Designing a minibinder for a weevil C-type lectin domain

The target is a C-type lectin domain-containing protein from Curculionoidea.

Target sequence: MTSMQILLTIFSAICCISGASASNSTIKYYVSTDLQNWFQALINCKSAGMELAAIPTRKHQNDLSDYLNTFGYKEGYWLSGMNLGNGNYYWASTGSPVIYTNWLPNQPDNARLNENHMRGENCIQWGIYNNSKTSAWNDLYCGLTLKYICQQVETCN

Starting binder: EDFDEDFDPDFAKDFAENFDDQFEFFVDFLVDINPDMSEETEKKLYKDVKSSDEYEELKDKPKNLKDGDSFHDILVEIFLFMQRDMSKILEKQ

All structures and binding outcomes here are computed predictions, with no assay behind them.

1. According to the prediction, the F3P/F23V/H72V mutant binds about as well as the starting design, which remains the current lead. On binder helix 4, H72 lies against target L42, K46, E51 and S93. Valine keeps only L42 of these but adds a backbone hydrogen bond with target A92, which may compensate. Binder positions 3 and 23 have little contact either way.

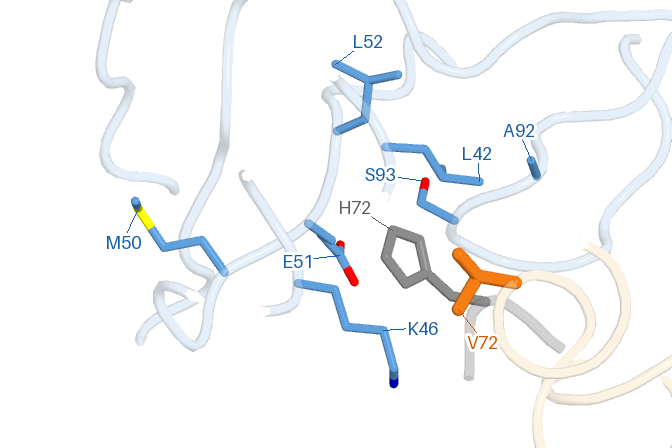
H72V near target L42, K46, E51, A92 and S93, with the old side chain gray, the new one orange and target residues blue. Dashes in these pictures mark polar contacts in a single prediction; a bond that most other predictions lack is treated as absent in the text.

2. The D6G/D14L/F29A mutant is predicted to gain a great deal of affinity, and it becomes the current lead. On binder helix 1, D14 only grazes target N86, whereas leucine settles against target L84 and Y90, plausibly a better match for those hydrophobic side chains. Alanine at 29 keeps target F39 while giving up N37, C142 and G143, and glycine at loop position 6 loses a hydrogen bond to target S96. The substitutions arrive together, so none can take sole credit.

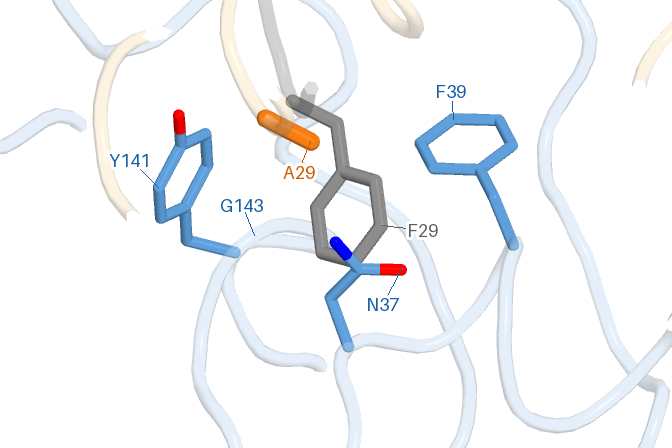
F29A near target N37, F39, Y141 and G143, with the old binder laid onto the new pose.

3. After F15I/F25E/F26M/D67L, the binder is expected to show a large loss in affinity. In the current lead, binder F15 touches target M82 and L84, F26 rests on target F39, F25 skims it, and loop residue D67 has no lasting partner. The mutant cannot be placed reliably, so its contacts are unknown. Stripping several aromatic rings from helix 1 may remove too much hydrophobic surface.

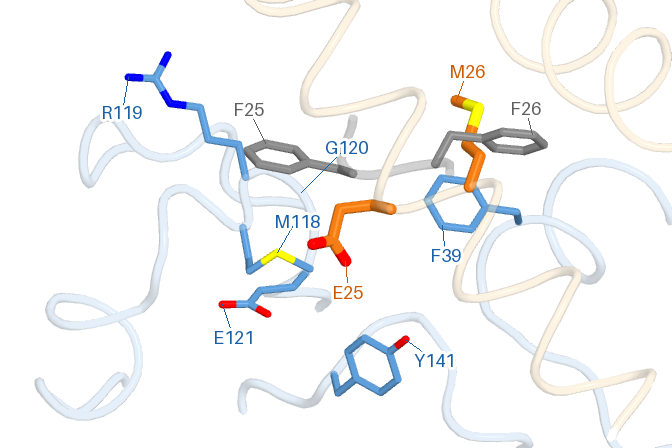
F25E and F26M beside target F39, R119, E121 and Y141.

4. The F7H/F15I/F26V mutant binds far less tightly than the current lead in the model, with no dependable pose. Binder loop residue F7 ordinarily touches target G95, while F15 and F26 cover target M82, L84 and F39. Isoleucine and valine are smaller and branch near the backbone, so they may struggle to fill the same space.

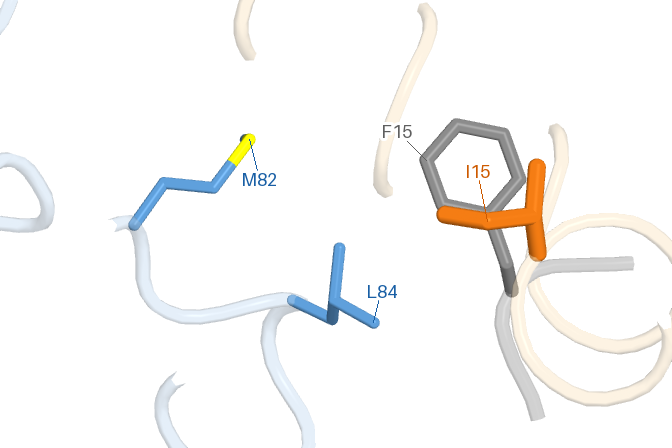
F15I beside target M82 and L84.

5. Next comes F11N/F25L/H72I/F79P, predicted to be a much looser binder. It removes the binder's F11 ring from target L84, Y90, A92 and G95, and its F79 ring from target W38, F39, L42 and I43. No trustworthy complex emerges, but polar asparagine seems ill suited to such a surface, and proline may disrupt helix 4.

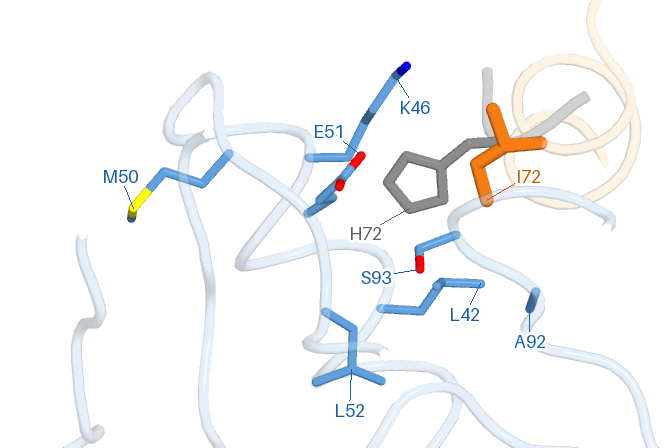
H72I among target L42, K46, E51 and S93.

6. F15L/V76A/F79Q/L80A leaves the binder's predicted hold much looser and its placement uncertain. In the current lead, V76, F79 and L80 of helix 4 all meet target I43, and the first two also reach target L42. Smaller or more polar side chains probably weaken this hydrophobic cluster, though the change at binder F15 could also matter.

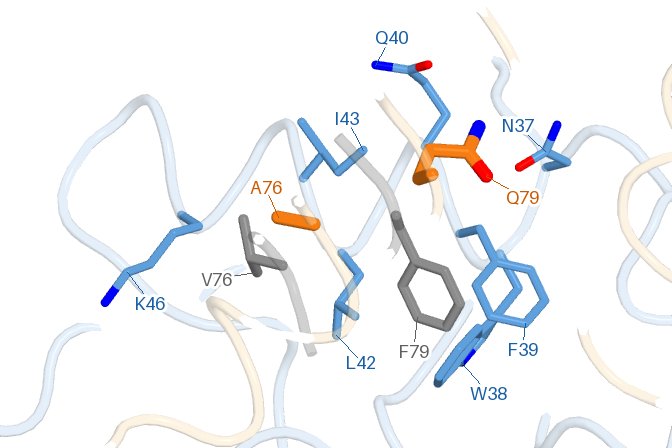
F79Q and V76A near target W38, F39, L42, I43 and K46.

7. According to the prediction, F7N/F15M/Q22Y binds far worse than the current lead. The original binder residues touch target G95 (F7), M82 (F15) and L84 (F15 and Q22). The fit around target L84 may suffer, but without a credible pose the contacts cannot settle the cause.

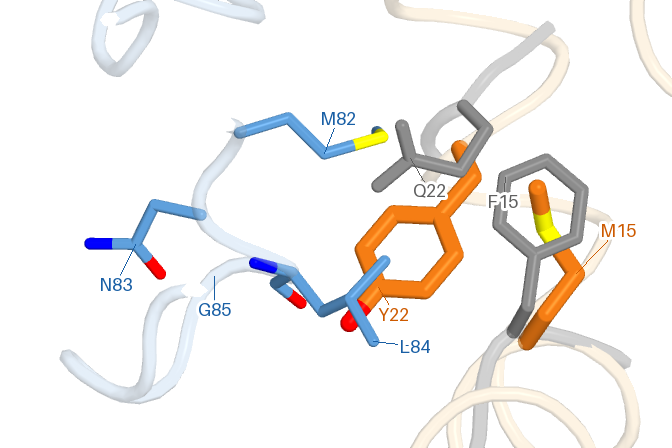
Q22Y and F15M near target M82 and L84, with the mutant laid onto the earlier design's pose.

8. The N18K/I33E/Y46K/G68S mutant is expected to gain affinity, and all four substitutions carry forward. On helix 1, binder I33 only brushes target N37, whereas glutamate forms a hydrogen bond with it. In a binder loop, S68 makes a new contact with target T94. Either polar pairing could help. Binder position 18 still just grazes target L84, and binder position 46, on helix 2, has no steady contact.

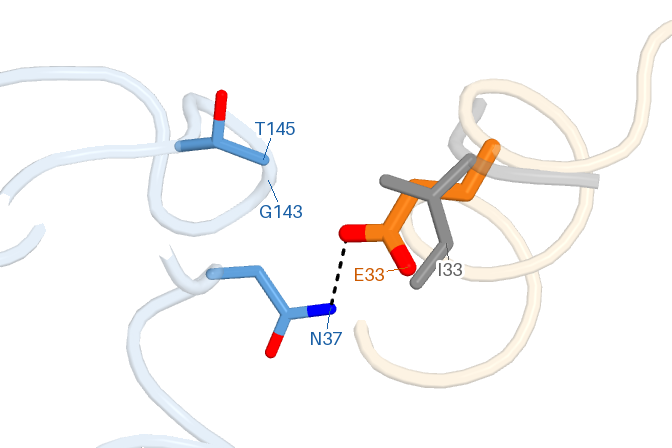
I33E beside target N37, G143 and T145.

9. After D8E/F11L/A29G/F71Y, the binder shows a large computed loss in affinity and has no reliable pose. In the current lead, binder D8, F11 and F71 converge on target G95, D8 through a backbone hydrogen bond, while A29 touches target F39. The substitutions may upset the close fit around G95, and flexible glycine may destabilize helix 1.

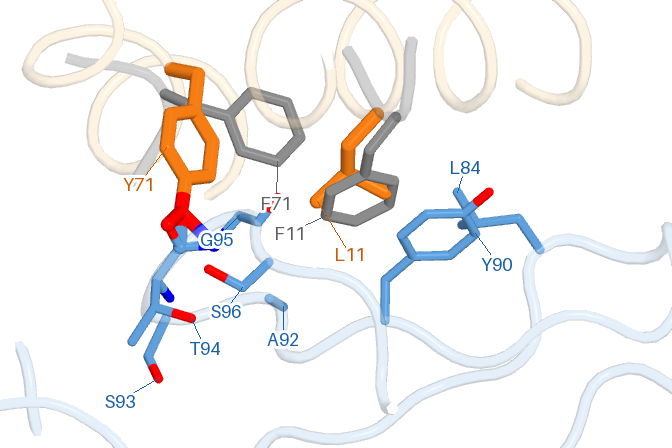
F11L and F71Y near target L84, Y90, A92 and G95.

10. The Q22L/F25M/F71L/Q83K mutant binds more tightly in the model and becomes the current lead. Binder position 22 still meets target L84, now with a leucine that plausibly suits it better. M25 touches target N122, where phenylalanine touched M118, G120 and E121. On helix 4, position 71 trades target G95 for T94, and K83 preserves the hydrogen bond to target Q40. Their separate contributions are unknown.

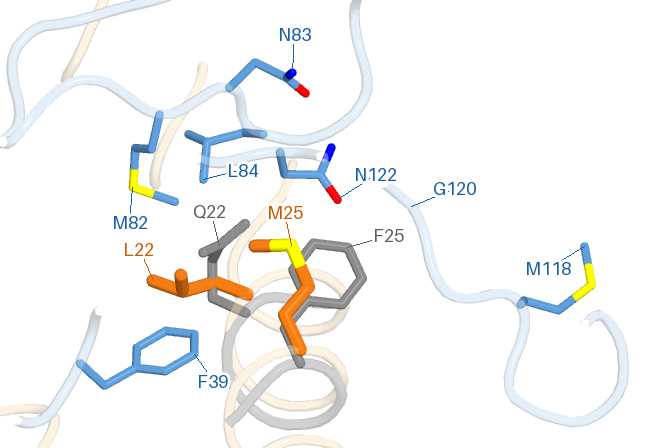
F25M and Q22L near target L84, M118, G120 and N122.

11. With K18Y/D28N/L71Y/L80S, the predicted result is a much looser binder. Both tyrosines reach further, Y18 adding target G85 and N86, and Y71 adding target A92 and G95. However, binder D8 loses target P97 and its backbone bond with G95, position 28 leaves target Y141 for M118 and R119, and S80 scarcely reaches target I43. These losses may outweigh the new contacts.

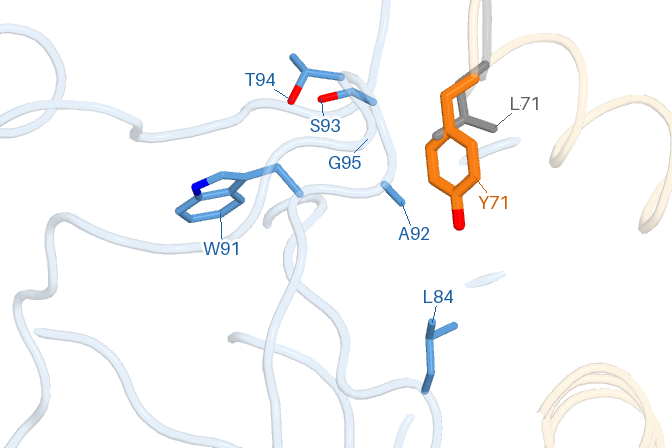
L71Y beside target A92, T94 and G95.

12. F3L/F11W/D32E/V76R leaves the modelled hold far looser than the current lead's. Binder W11 extends beyond target Y90 to M82, L84, A92 and G95. Meanwhile E32 keeps target Y141 but lacks aspartate's salt bridge to target R119, and R76 keeps target I43 but loses L42 and K46. A long, positive arginine probably fits poorly in a hydrophobic spot beside a lysine. Binder position 3 remains without a steady partner.

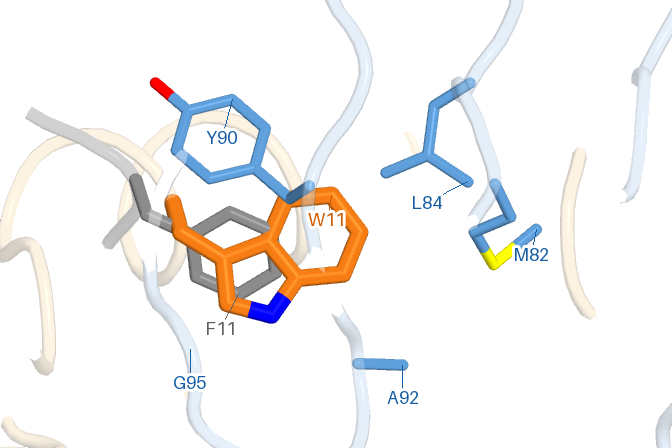
F11W among target M82, L84, Y90, A92 and G95.

13. The prediction has L14Q/D21R/A29E/V76I binding far worse than the current lead, in a shifted pose. Binder Q14 hydrogen-bonds to target N86 but abandons L84 and Y90. E29 swaps target F39 for a bond to N37, R21 bonds to the backbone of target R119, and I76 retains only target I43. Binder D28 and D32 also lose their bonds to target Y141. The new polar contacts apparently cannot replace what is lost.

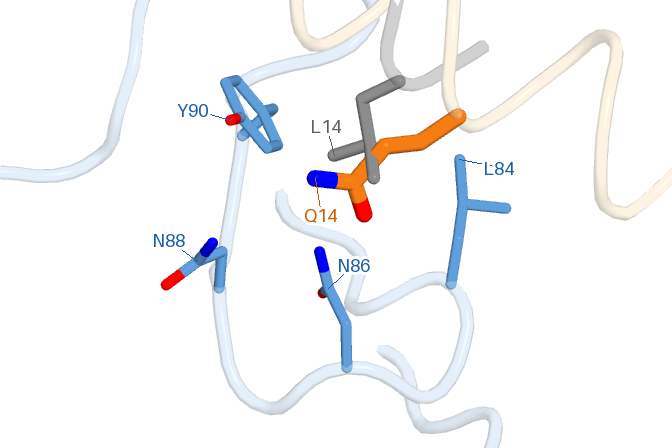
L14Q near target L84, N86 and Y90.

14. The F26M/L45F/D73N mutant is predicted to keep roughly the affinity of the current lead, which stays in place. Binder M26 touches target F39 as phenylalanine did, and N73 replaces the salt bridge to target K46 with a hydrogen bond. Binder position 45, on helix 2, stays off the interface. Neither the ring at 26 nor the charge at 73 seems essential here.

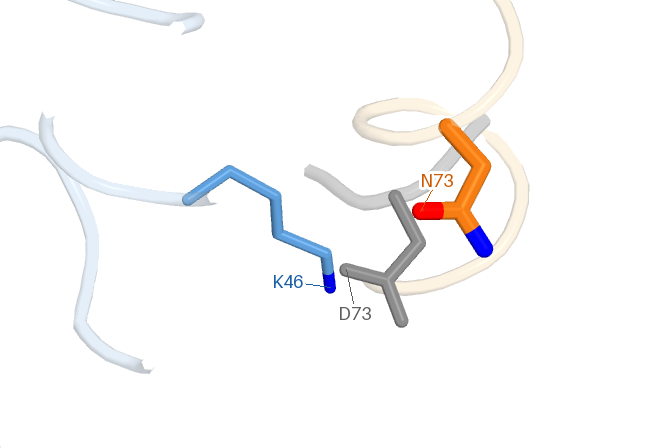
D73N beside target K46.

15. After E5H/L71R/L75Y, the binder is expected to show a steep loss in affinity. Binder Y75 keeps target L42 and A92 and adds M82, but R71 only skims target T94, and loop position 5 loses its faint touch on target S96. Binder H72 also loses target L42 and E51, and D8 loses its backbone bond with target G95. The bulkier side chains on helix 4 may displace these contacts.

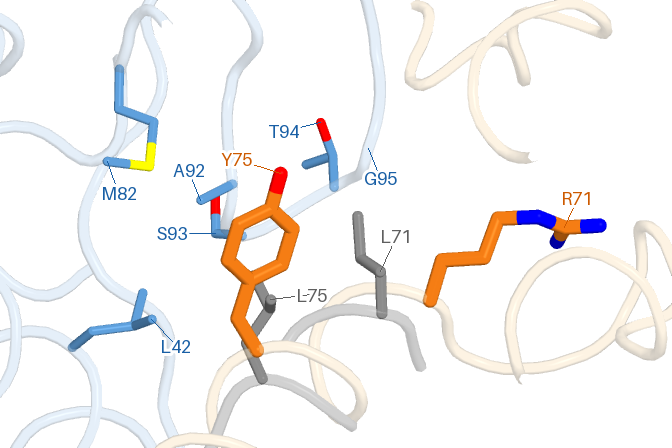
L75Y and L71R near target L42, M82, A92 and T94.

The best design overall is mutant 10, which carries D6G/D14L/N18K/Q22L/F25M/F29A/I33E/Y46K/G68S/F71L/Q83K. It is predicted to bind far better than the start, with a confidently modelled interface.

Final binder: EDFDEGFDPDFAKLFAEKFDDLFEMFVDALVDENPDMSEETEKKLKKDVKSSDEYEELKDKPKNLKDSDSLHDILVEIFLFMKRDMSKILEKQ

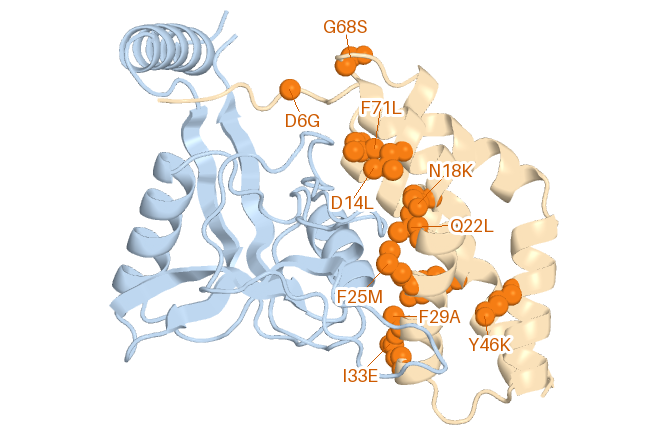
The final complex, with the target pale blue, the binder pale orange and side chains that differ from the start as orange spheres.

The predictions favor a binder that covers two hydrophobic areas of this target. On helix 1, F11, L14 and L22 cover the area around target L84 and Y90. On helix 4, L75, V76, F79 and L80 cover the area around target W38, F39, L42 and I43. Helix 1 also reaches target F39, through a small alanine at 29 and either phenylalanine or methionine at 26. Polar contacts complete the interface: binder D8 with the backbone of target G95, D28 and D32 with target Y141, D32 with target R119, aspartate or asparagine at 73 with target K46, and glutamine or lysine at 83 with target Q40.

Because the substitutions come in groups, advice on any single position is an inference. With that caution, the predictions favor keeping phenylalanine at binder positions 11, 15 and 79, leucine at 14 and 80, and valine at 76. They disfavor polar or charged replacements in the hydrophobic areas, tyrosine or arginine at 71, and glycine or proline within the contacting helices. Larger side chains that add contacts also fare poorly when established ones are lost along the way.